# Side chains at a minibinder's interface with Cas2

A tryptophan, with its broad indole ring, stands out among the strand residues of this site on the CRISPR-associated endoribonuclease Cas2 from Treponema. Here that target is paired with a 63-residue minibinder.

Target sequence: MEKHWLIVYDIRDTKRLAKISKCVESYGWRVQKSVFESTASDETIGQLKSRLEKLMDIEEDFVLFFEVCERDFQKKQIFGKNIEKDDKITDEDFVIL

Starting binder: QGWFGSEDFYDTLREVARAARSERGRERFRAIEASEAFQRLSESNQALLRKIFEKILDYKAAQ

Backbone model:
């Protein structure tokens, strides 16, 4: 089942930023500098998270995944594990580094 | 054009996430709340940003 995601990142290195931006672009569309929206399944987002874990520096960078309710923007499920701590992302995704 | 229909929302969201990561996050967030960009947002978008800020802080505290 596809869900709606808001993806926000802050990458402290120019080389890593370029690679991470390119990676996220294959999963969604840019709405602002370092902010993307995506309509994707949990499986697809899990793939993206795994790829980002290999590219980012867990000490300096962060990536936030935020699920947006299709019918109610005020009805948010903000869950997650901190991607910089090598934890797997759960279905209740809210990733903070 | 994004789901929230406002460049102010997305710019502010980025700043909220950065504030939540800082040691003086609540001070920085109060400054964000006072900004014209934040004030122009709908009540629902303001409430969402506050919730996101608190969720990031809560998550950090639990780690």
């Amino acid at each position: 089942m596809e869900k709606h995601w808001l993806i926000v990142y802050d990458i402290r290195d120019t080389k890593r930023l370029a690679k991470i931006s390119k990676c996220v672009e294959s999963y969604g569309w840019r709405v602002q500098k370092s902010v993307f929206e995506s309509t994707a399944s949990d499986e697809t987002i899990g793939q993206l998270k795994s790829r980002l874990e290999k590219l980012m520096d867990i000490e300096e960078d962060f990536v936030l995944f935020f699920e947006v309710c299709e019918r109610d923007f005020q009805k948010k499920q903000i869950f997650g594990k901190n991607i910089e701590k090598d934890d797997k992302i759960t279905d209740e995704d809210f990733v903070i580094l | 054009q994004g789901w929230f229909g406002s460049e102010d929302f997305y710019d502010t969201l980025r700043e909220v996430a950065r504030a939540a990561r800082s040691e003086r996050g609540r001070e920085r967030f109060r400054a964000i709340e006072a900004s014209e960009a934040f004030q122009r947002l709908s009540e629902s978008n303001q409430a969402l940003l506050r919730k996101i800020f608190e969720k990031i802080l809560d998550y950090k505290a639990a780690q």

All structures and binding effects below are inferred by computation, not observed. Each variant is built on and compared with the baseline, the best design so far. Substitutions always belong to the binder.

## R14E/I52F

What follows from reversing a charge in helix 1 and adding a ring in helix 4?

Prediction: R14E/I52F leaves predicted binding about the same, so the baseline stays. Binder R14 hydrogen-bonds to the backbone of target K33, whereas E14 bonds to that of S34. Binder F52 keeps target F66 and adds L64, with no net benefit from the pair.

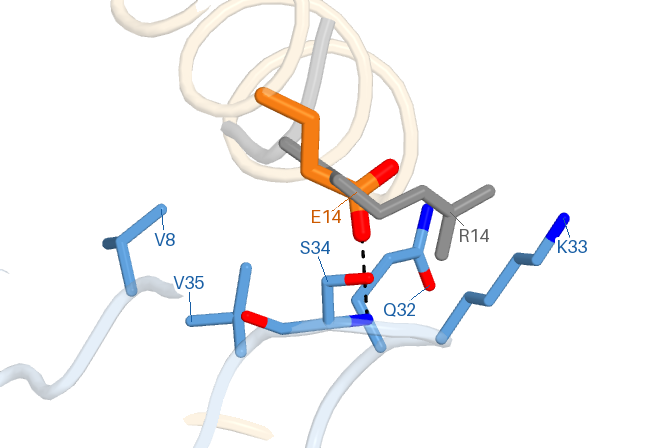
R14E, with the old side chain gray, the new one orange and target residues, including K33 and S34, blue. Dashes in these pictures mark polar contacts in a single prediction; the description keeps to bonds found in a majority of the models.

## A17V

What does a branched side chain do at this helix 1 position?

Prediction: A17V makes predicted binding much stronger and enters the baseline. Alanine contacts target F62, while valine reaches both F62 and V8. Its extra methyl groups probably fill space between these nonpolar strand residues.

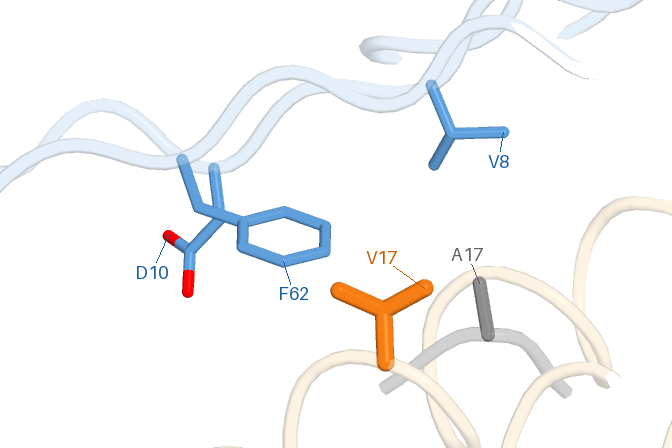
A17V beside target V8, D10 and F62.

## L13I

Does the branch point matter one turn earlier?

Prediction: L13I is about as likely to bind, by the model, and is not kept. Leucine lies against target L6 and V8, isoleucine only against V8. The lost contact appears dispensable.

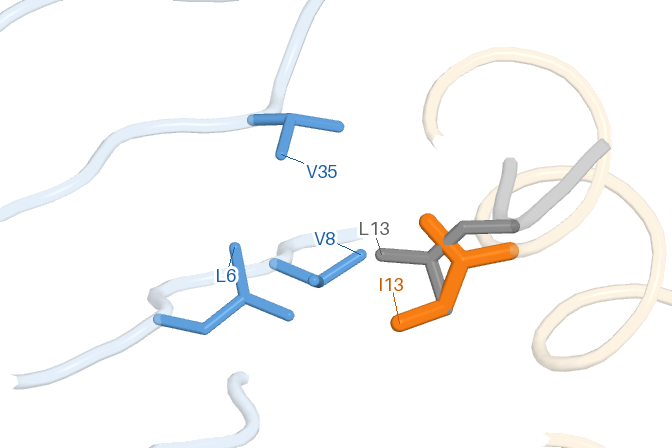
L13I with target L6, V8 and V35.

## K55W

How does tryptophan compare with lysine in helix 4?

Prediction: With K55W, predicted binding is much weaker. Lysine forms a salt bridge with target D91 and rests against F94. Tryptophan loses both and merely grazes target L64, suggesting that its rigid ring cannot occupy the same space.

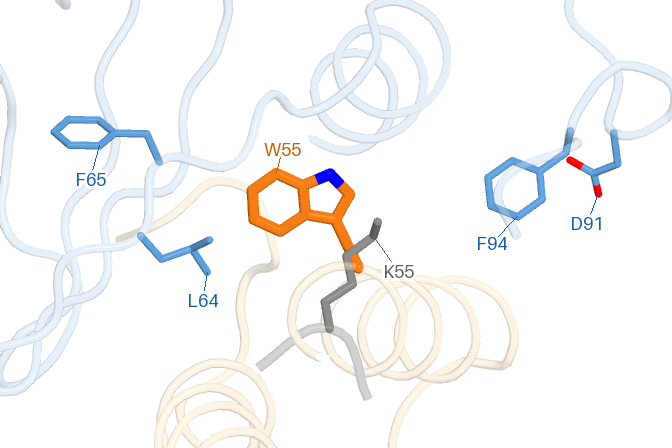
K55W near target L64, D91 and F94.

## E7Q/K55I

What happens when two charged side chains become neutral?

Prediction: E7Q/K55I is more likely to bind, by the model, and both substitutions carry forward. In helix 1, binder E7 only brushes target Q32, while Q7 hydrogen-bonds to it and to the V31 backbone. Binder I55 gives up the salt bridge but still contacts target D91 and F94. Either substitution could supply the gain.

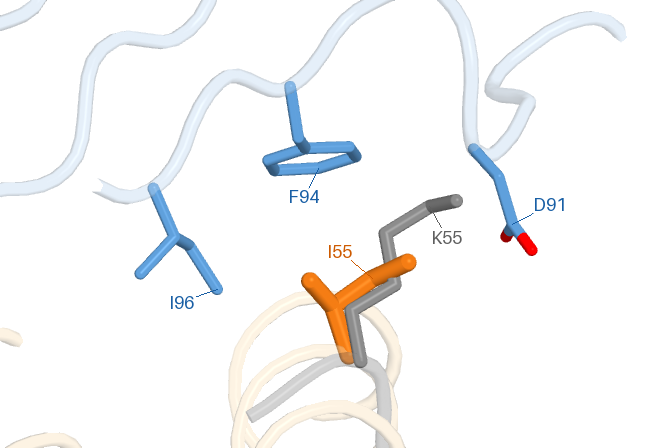
K55I alongside target D91, F94 and I96.

## Q1P

Does the binder's first residue matter?

Prediction: Q1P leaves predicted binding essentially unchanged and is set aside. Neither glutamine nor proline makes a lasting target contact from this end of the loop.

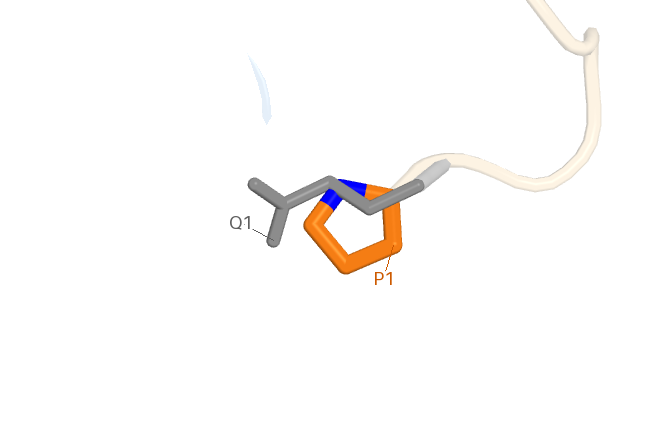
Q1P, with no target residue close enough to draw.

## D11P/I55L

How do a proline in helix 1 and a leucine in helix 4 fare?

Prediction: Predicted binding is far weaker for D11P/I55L. Proline touches target Q32 without aspartate's hydrogen bond, and leucine leaves target D91 and F94 for a glancing contact with F66. Binder Q7 also loses its bond to target V31. Proline may distort the helix, but its effect is not isolated.

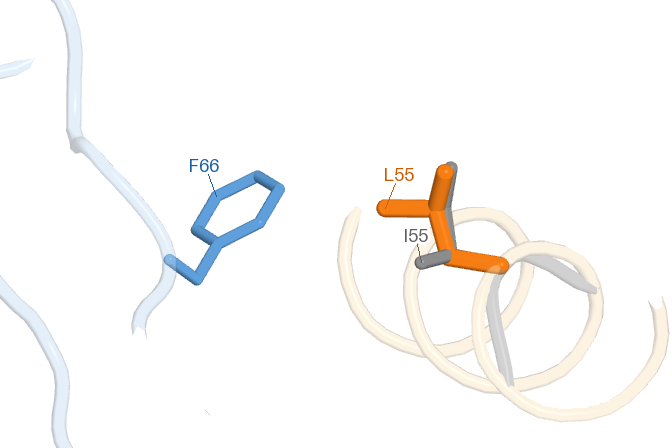
I55L near target F66, with the old binder laid onto the new pose.

## F4W

What does a larger ring do in the N-terminal loop?

Prediction: F4W is much less likely to bind, by the model. Phenylalanine sits against target L6 and V68, whereas the variant cannot be placed reliably. Tryptophan may be too bulky, though there are no dependable new contacts to confirm this.

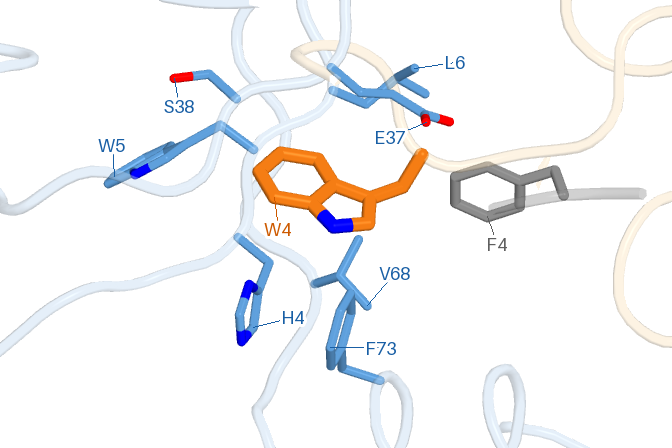
F4W overlaid on the baseline pose, near target L6, V68 and F73.

## F4S/R14D

What if the loop takes a serine and helix 1 an aspartate?

Prediction: F4S/R14D gives far weaker predicted binding. In the baseline, binder F4 meets target L6 and V68, and binder R14 meets target Q32, K33 and V35. The variant has no trustworthy placement, so lost nonpolar burial is only a plausible cause.

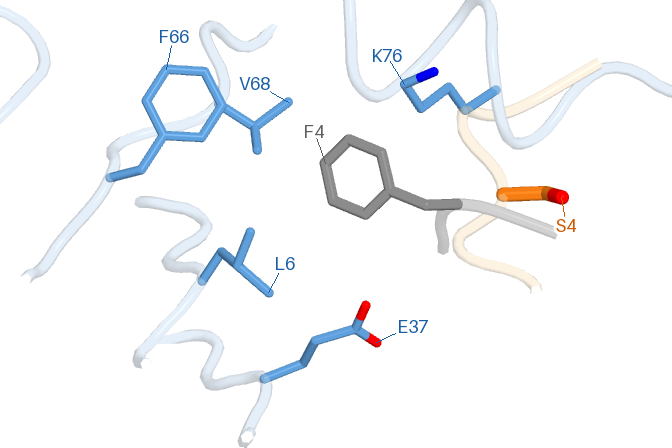
F4S superimposed on the baseline pose, beside target L6 and V68.

## D11Y

Can tyrosine stand in for aspartate in helix 1?

Prediction: For D11Y, predicted binding holds about level, and aspartate stays. The hydrogen bond to target Q32 becomes a faint touch, while binder Y10 trades target V35 for L6. That bond seems not to be essential.

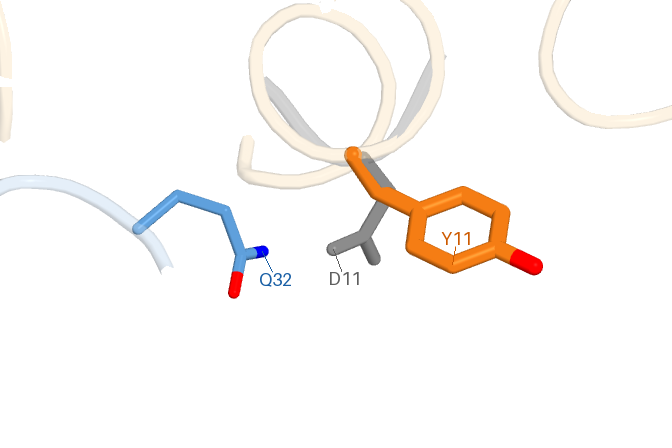
D11Y next to target Q32.

## R14W/N45W

What comes of adding tryptophans to helices 1 and 4?

Prediction: By the model, R14W/N45W is far less likely to bind. Binder W14 retains target Q32 but loses V35 and the K33 backbone bond, and binder D11 loses its bond to target Q32. Position 45 has no stable target contact before or after, so contacts leave its role unexplained.

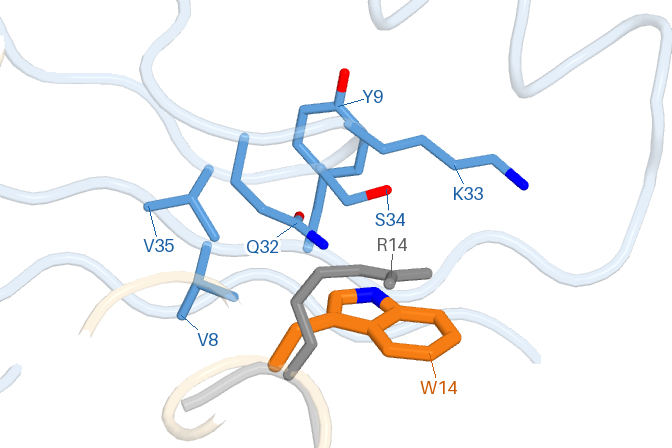
R14W among target Q32, K33, S34 and V35.

## W3N

How does a small amide compare with the loop's tryptophan?

Prediction: W3N makes predicted binding much weaker. Binder W3 nestles among target H4, W5, W29, E37, S38 and F73, and its backbone hydrogen-bonds to E37. With asparagine, no reliable arrangement emerges, which suggests that the indole anchors the loop.

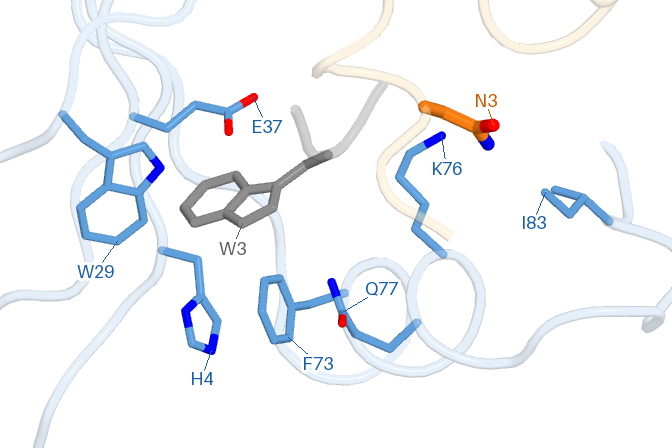
W3N laid onto the baseline pose, with target H4, W29, E37 and F73.

## W3F/I55L

What is the effect of two conservative exchanges?

Prediction: W3F/I55L is less likely to bind, by the model. Binder F3 keeps the backbone bond to target E37 but trades W5, W29 and S38 for V68, D72 and K76. Binder L55 retains target D91 and F94 this time. The smaller ring is the likelier cause, although it is not tested alone.

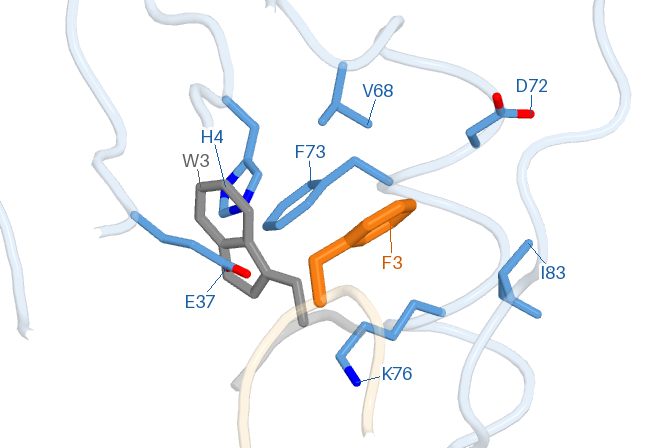
W3F amid target H4, V68, D72, F73 and K76.

## F4K/Q7S

How does the binder respond to lysine in the loop and serine in helix 1?

Prediction: Predicted binding is much weaker with F4K/Q7S. Lysine puts a charge where phenylalanine meets nonpolar target L6 and V68, and serine may be too short for glutamine's bonds to target V31 and Q32. Both explanations are tentative because the variant's position is uncertain.

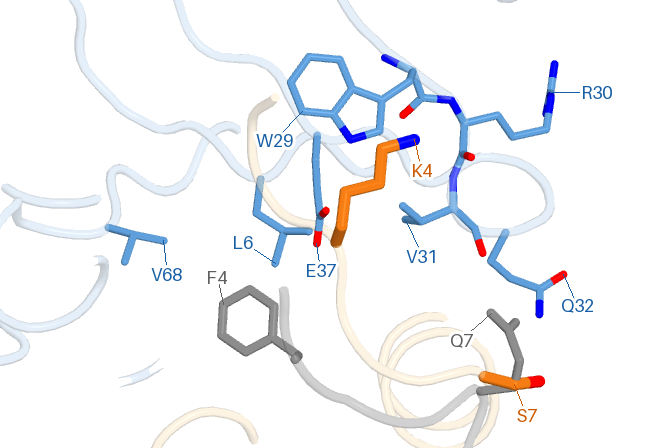
F4K/Q7S overlaid on the baseline pose, near target L6, V31, Q32 and V68.

## R14V/K51Q

What follows from removing a positive charge from each of helices 1 and 4?

Prediction: R14V/K51Q has stronger predicted binding and becomes the baseline. Valine only skims target Q32, S34 and V35, losing arginine's backbone bond to target K33 but also its likely repulsion from that lysine. Binder K51 contacts target I89, T90 and F94 and pairs with D91, whereas Q51 lies against target F66, as binder I52 now does. Charge relief, the new packing or both may contribute.

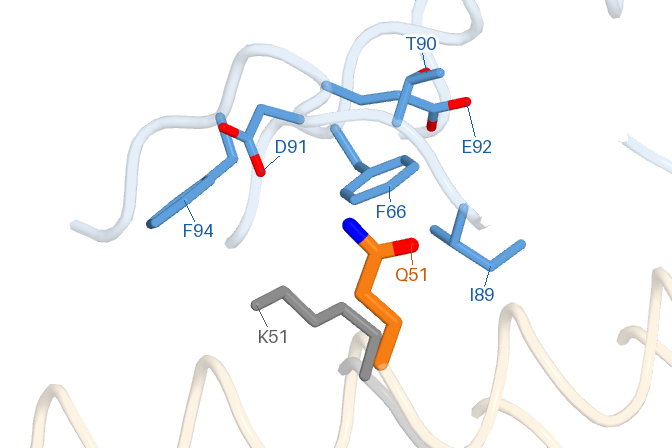
K51Q with target F66, I89, T90, D91 and F94.

## W3Q/R21D

What do glutamine in the loop and a charge reversal in helix 1 bring?

Prediction: W3Q/R21D is much less likely to bind, by the model. Glutamine keeps only target H4 and the backbone bond to E37. Binder R21 forms a salt bridge with target D10 and contacts F62 and the E60 backbone. Aspartate pairs with target R12 instead but sits near D10's like charge. Both substitutions could be costly.

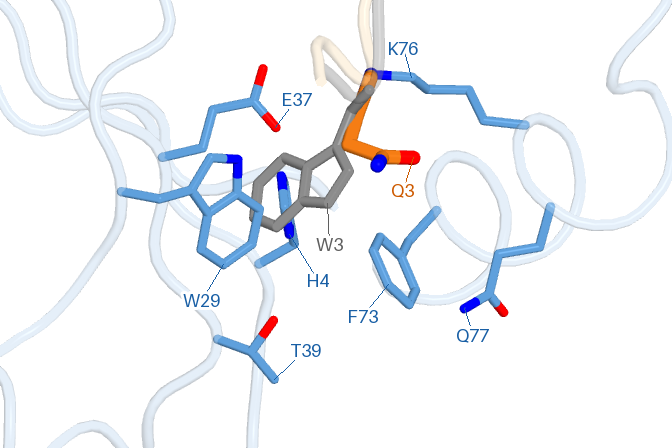
W3Q beside target H4, W29, E37 and F73.

## N45A/Y59E

How do alanine and glutamate behave in helix 4?

Prediction: N45A/Y59E leaves predicted binding far weaker. In this baseline, binder N45 hydrogen-bonds to target K76, which alanine's side chain cannot do. Binder E59 still touches target I96 but offers that nonpolar residue a charge in place of a ring. The binder also moves, and the two effects cannot be separated.

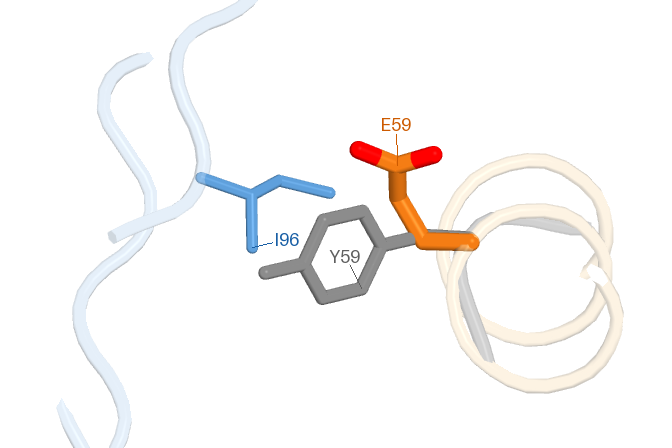
Y59E near target I96, with the old binder superimposed on the new pose.

## F4E

What does an acid do at loop position 4?

Prediction: With F4E, predicted binding is weaker. Phenylalanine's contacts with target L6, V68 and K76 vanish, and the binder settles differently. Binder W3 loses target W5, S38 and its bond to E37, so F4 probably helps seat its neighbour.

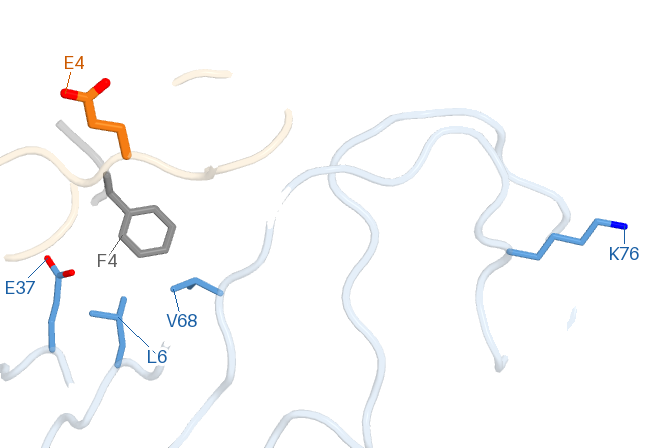
F4E with target L6, E37, V68 and K76.

## R21H/Y59F

What if helix 1 gains a histidine and helix 4 loses a hydroxyl?

Prediction: The model rates R21H/Y59F less likely to bind. Histidine keeps target F62 and the E60 backbone bond, and hydrogen-bonds to target D10 and R12, but lacks arginine's salt bridge. Binder F59 retains target I96, while binder N45 loses its bond to target K76. These losses may matter, but neither substitution is isolated.

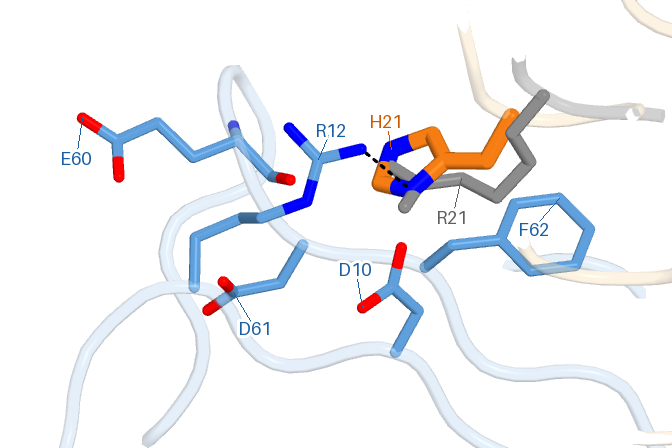
R21H among target D10, R12, E60, D61 and F62.

## What this target wants

The best design carries E7Q/R14V/A17V/K51Q/K55I, and its predicted binding is much stronger than the start's.

Final binder: QGWFGSQDFYDTLVEVVRAARSERGRERFRAIEASEAFQRLSESNQALLRQIFEIILDYKAAQ

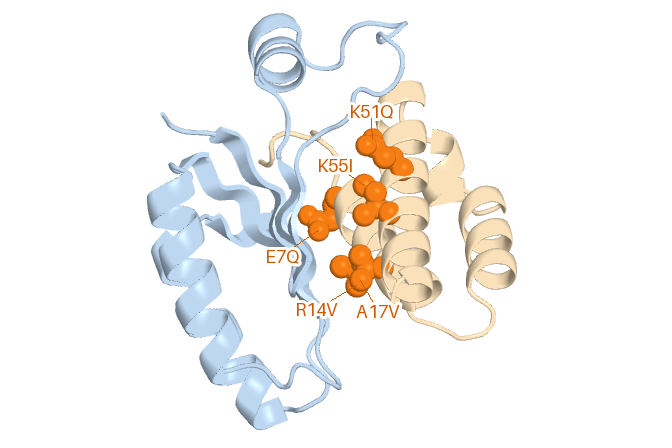
The final complex, with the target pale blue, the binder pale orange and side chains that differ from the start as orange spheres.

In the binder's loop, the predictions favor W3 against the target surface around W29, and F4 against target L6 and V68. In helix 1 they favor V17 between target V8 and F62, the only gain traced to a single substitution. With less certainty, they favor a hydrogen-bonding glutamine at 7, a small neutral residue at 14 and arginine at 21, facing target D10. Binder Y10 bonds to target E37 but is never varied.

In helix 4, the favored design sets uncharged Q51, I52 and I55 against target F66, with binder N45 bonding to target K76 and binder Y59 covering target I96. Binder positions 1, 11 and 13 each tolerate a substitution. The predictions argue against replacing either loop aromatic or placing tryptophan at 55 and, from paired substitutions only, against proline at 11, tryptophan at 14 and glutamate at 59.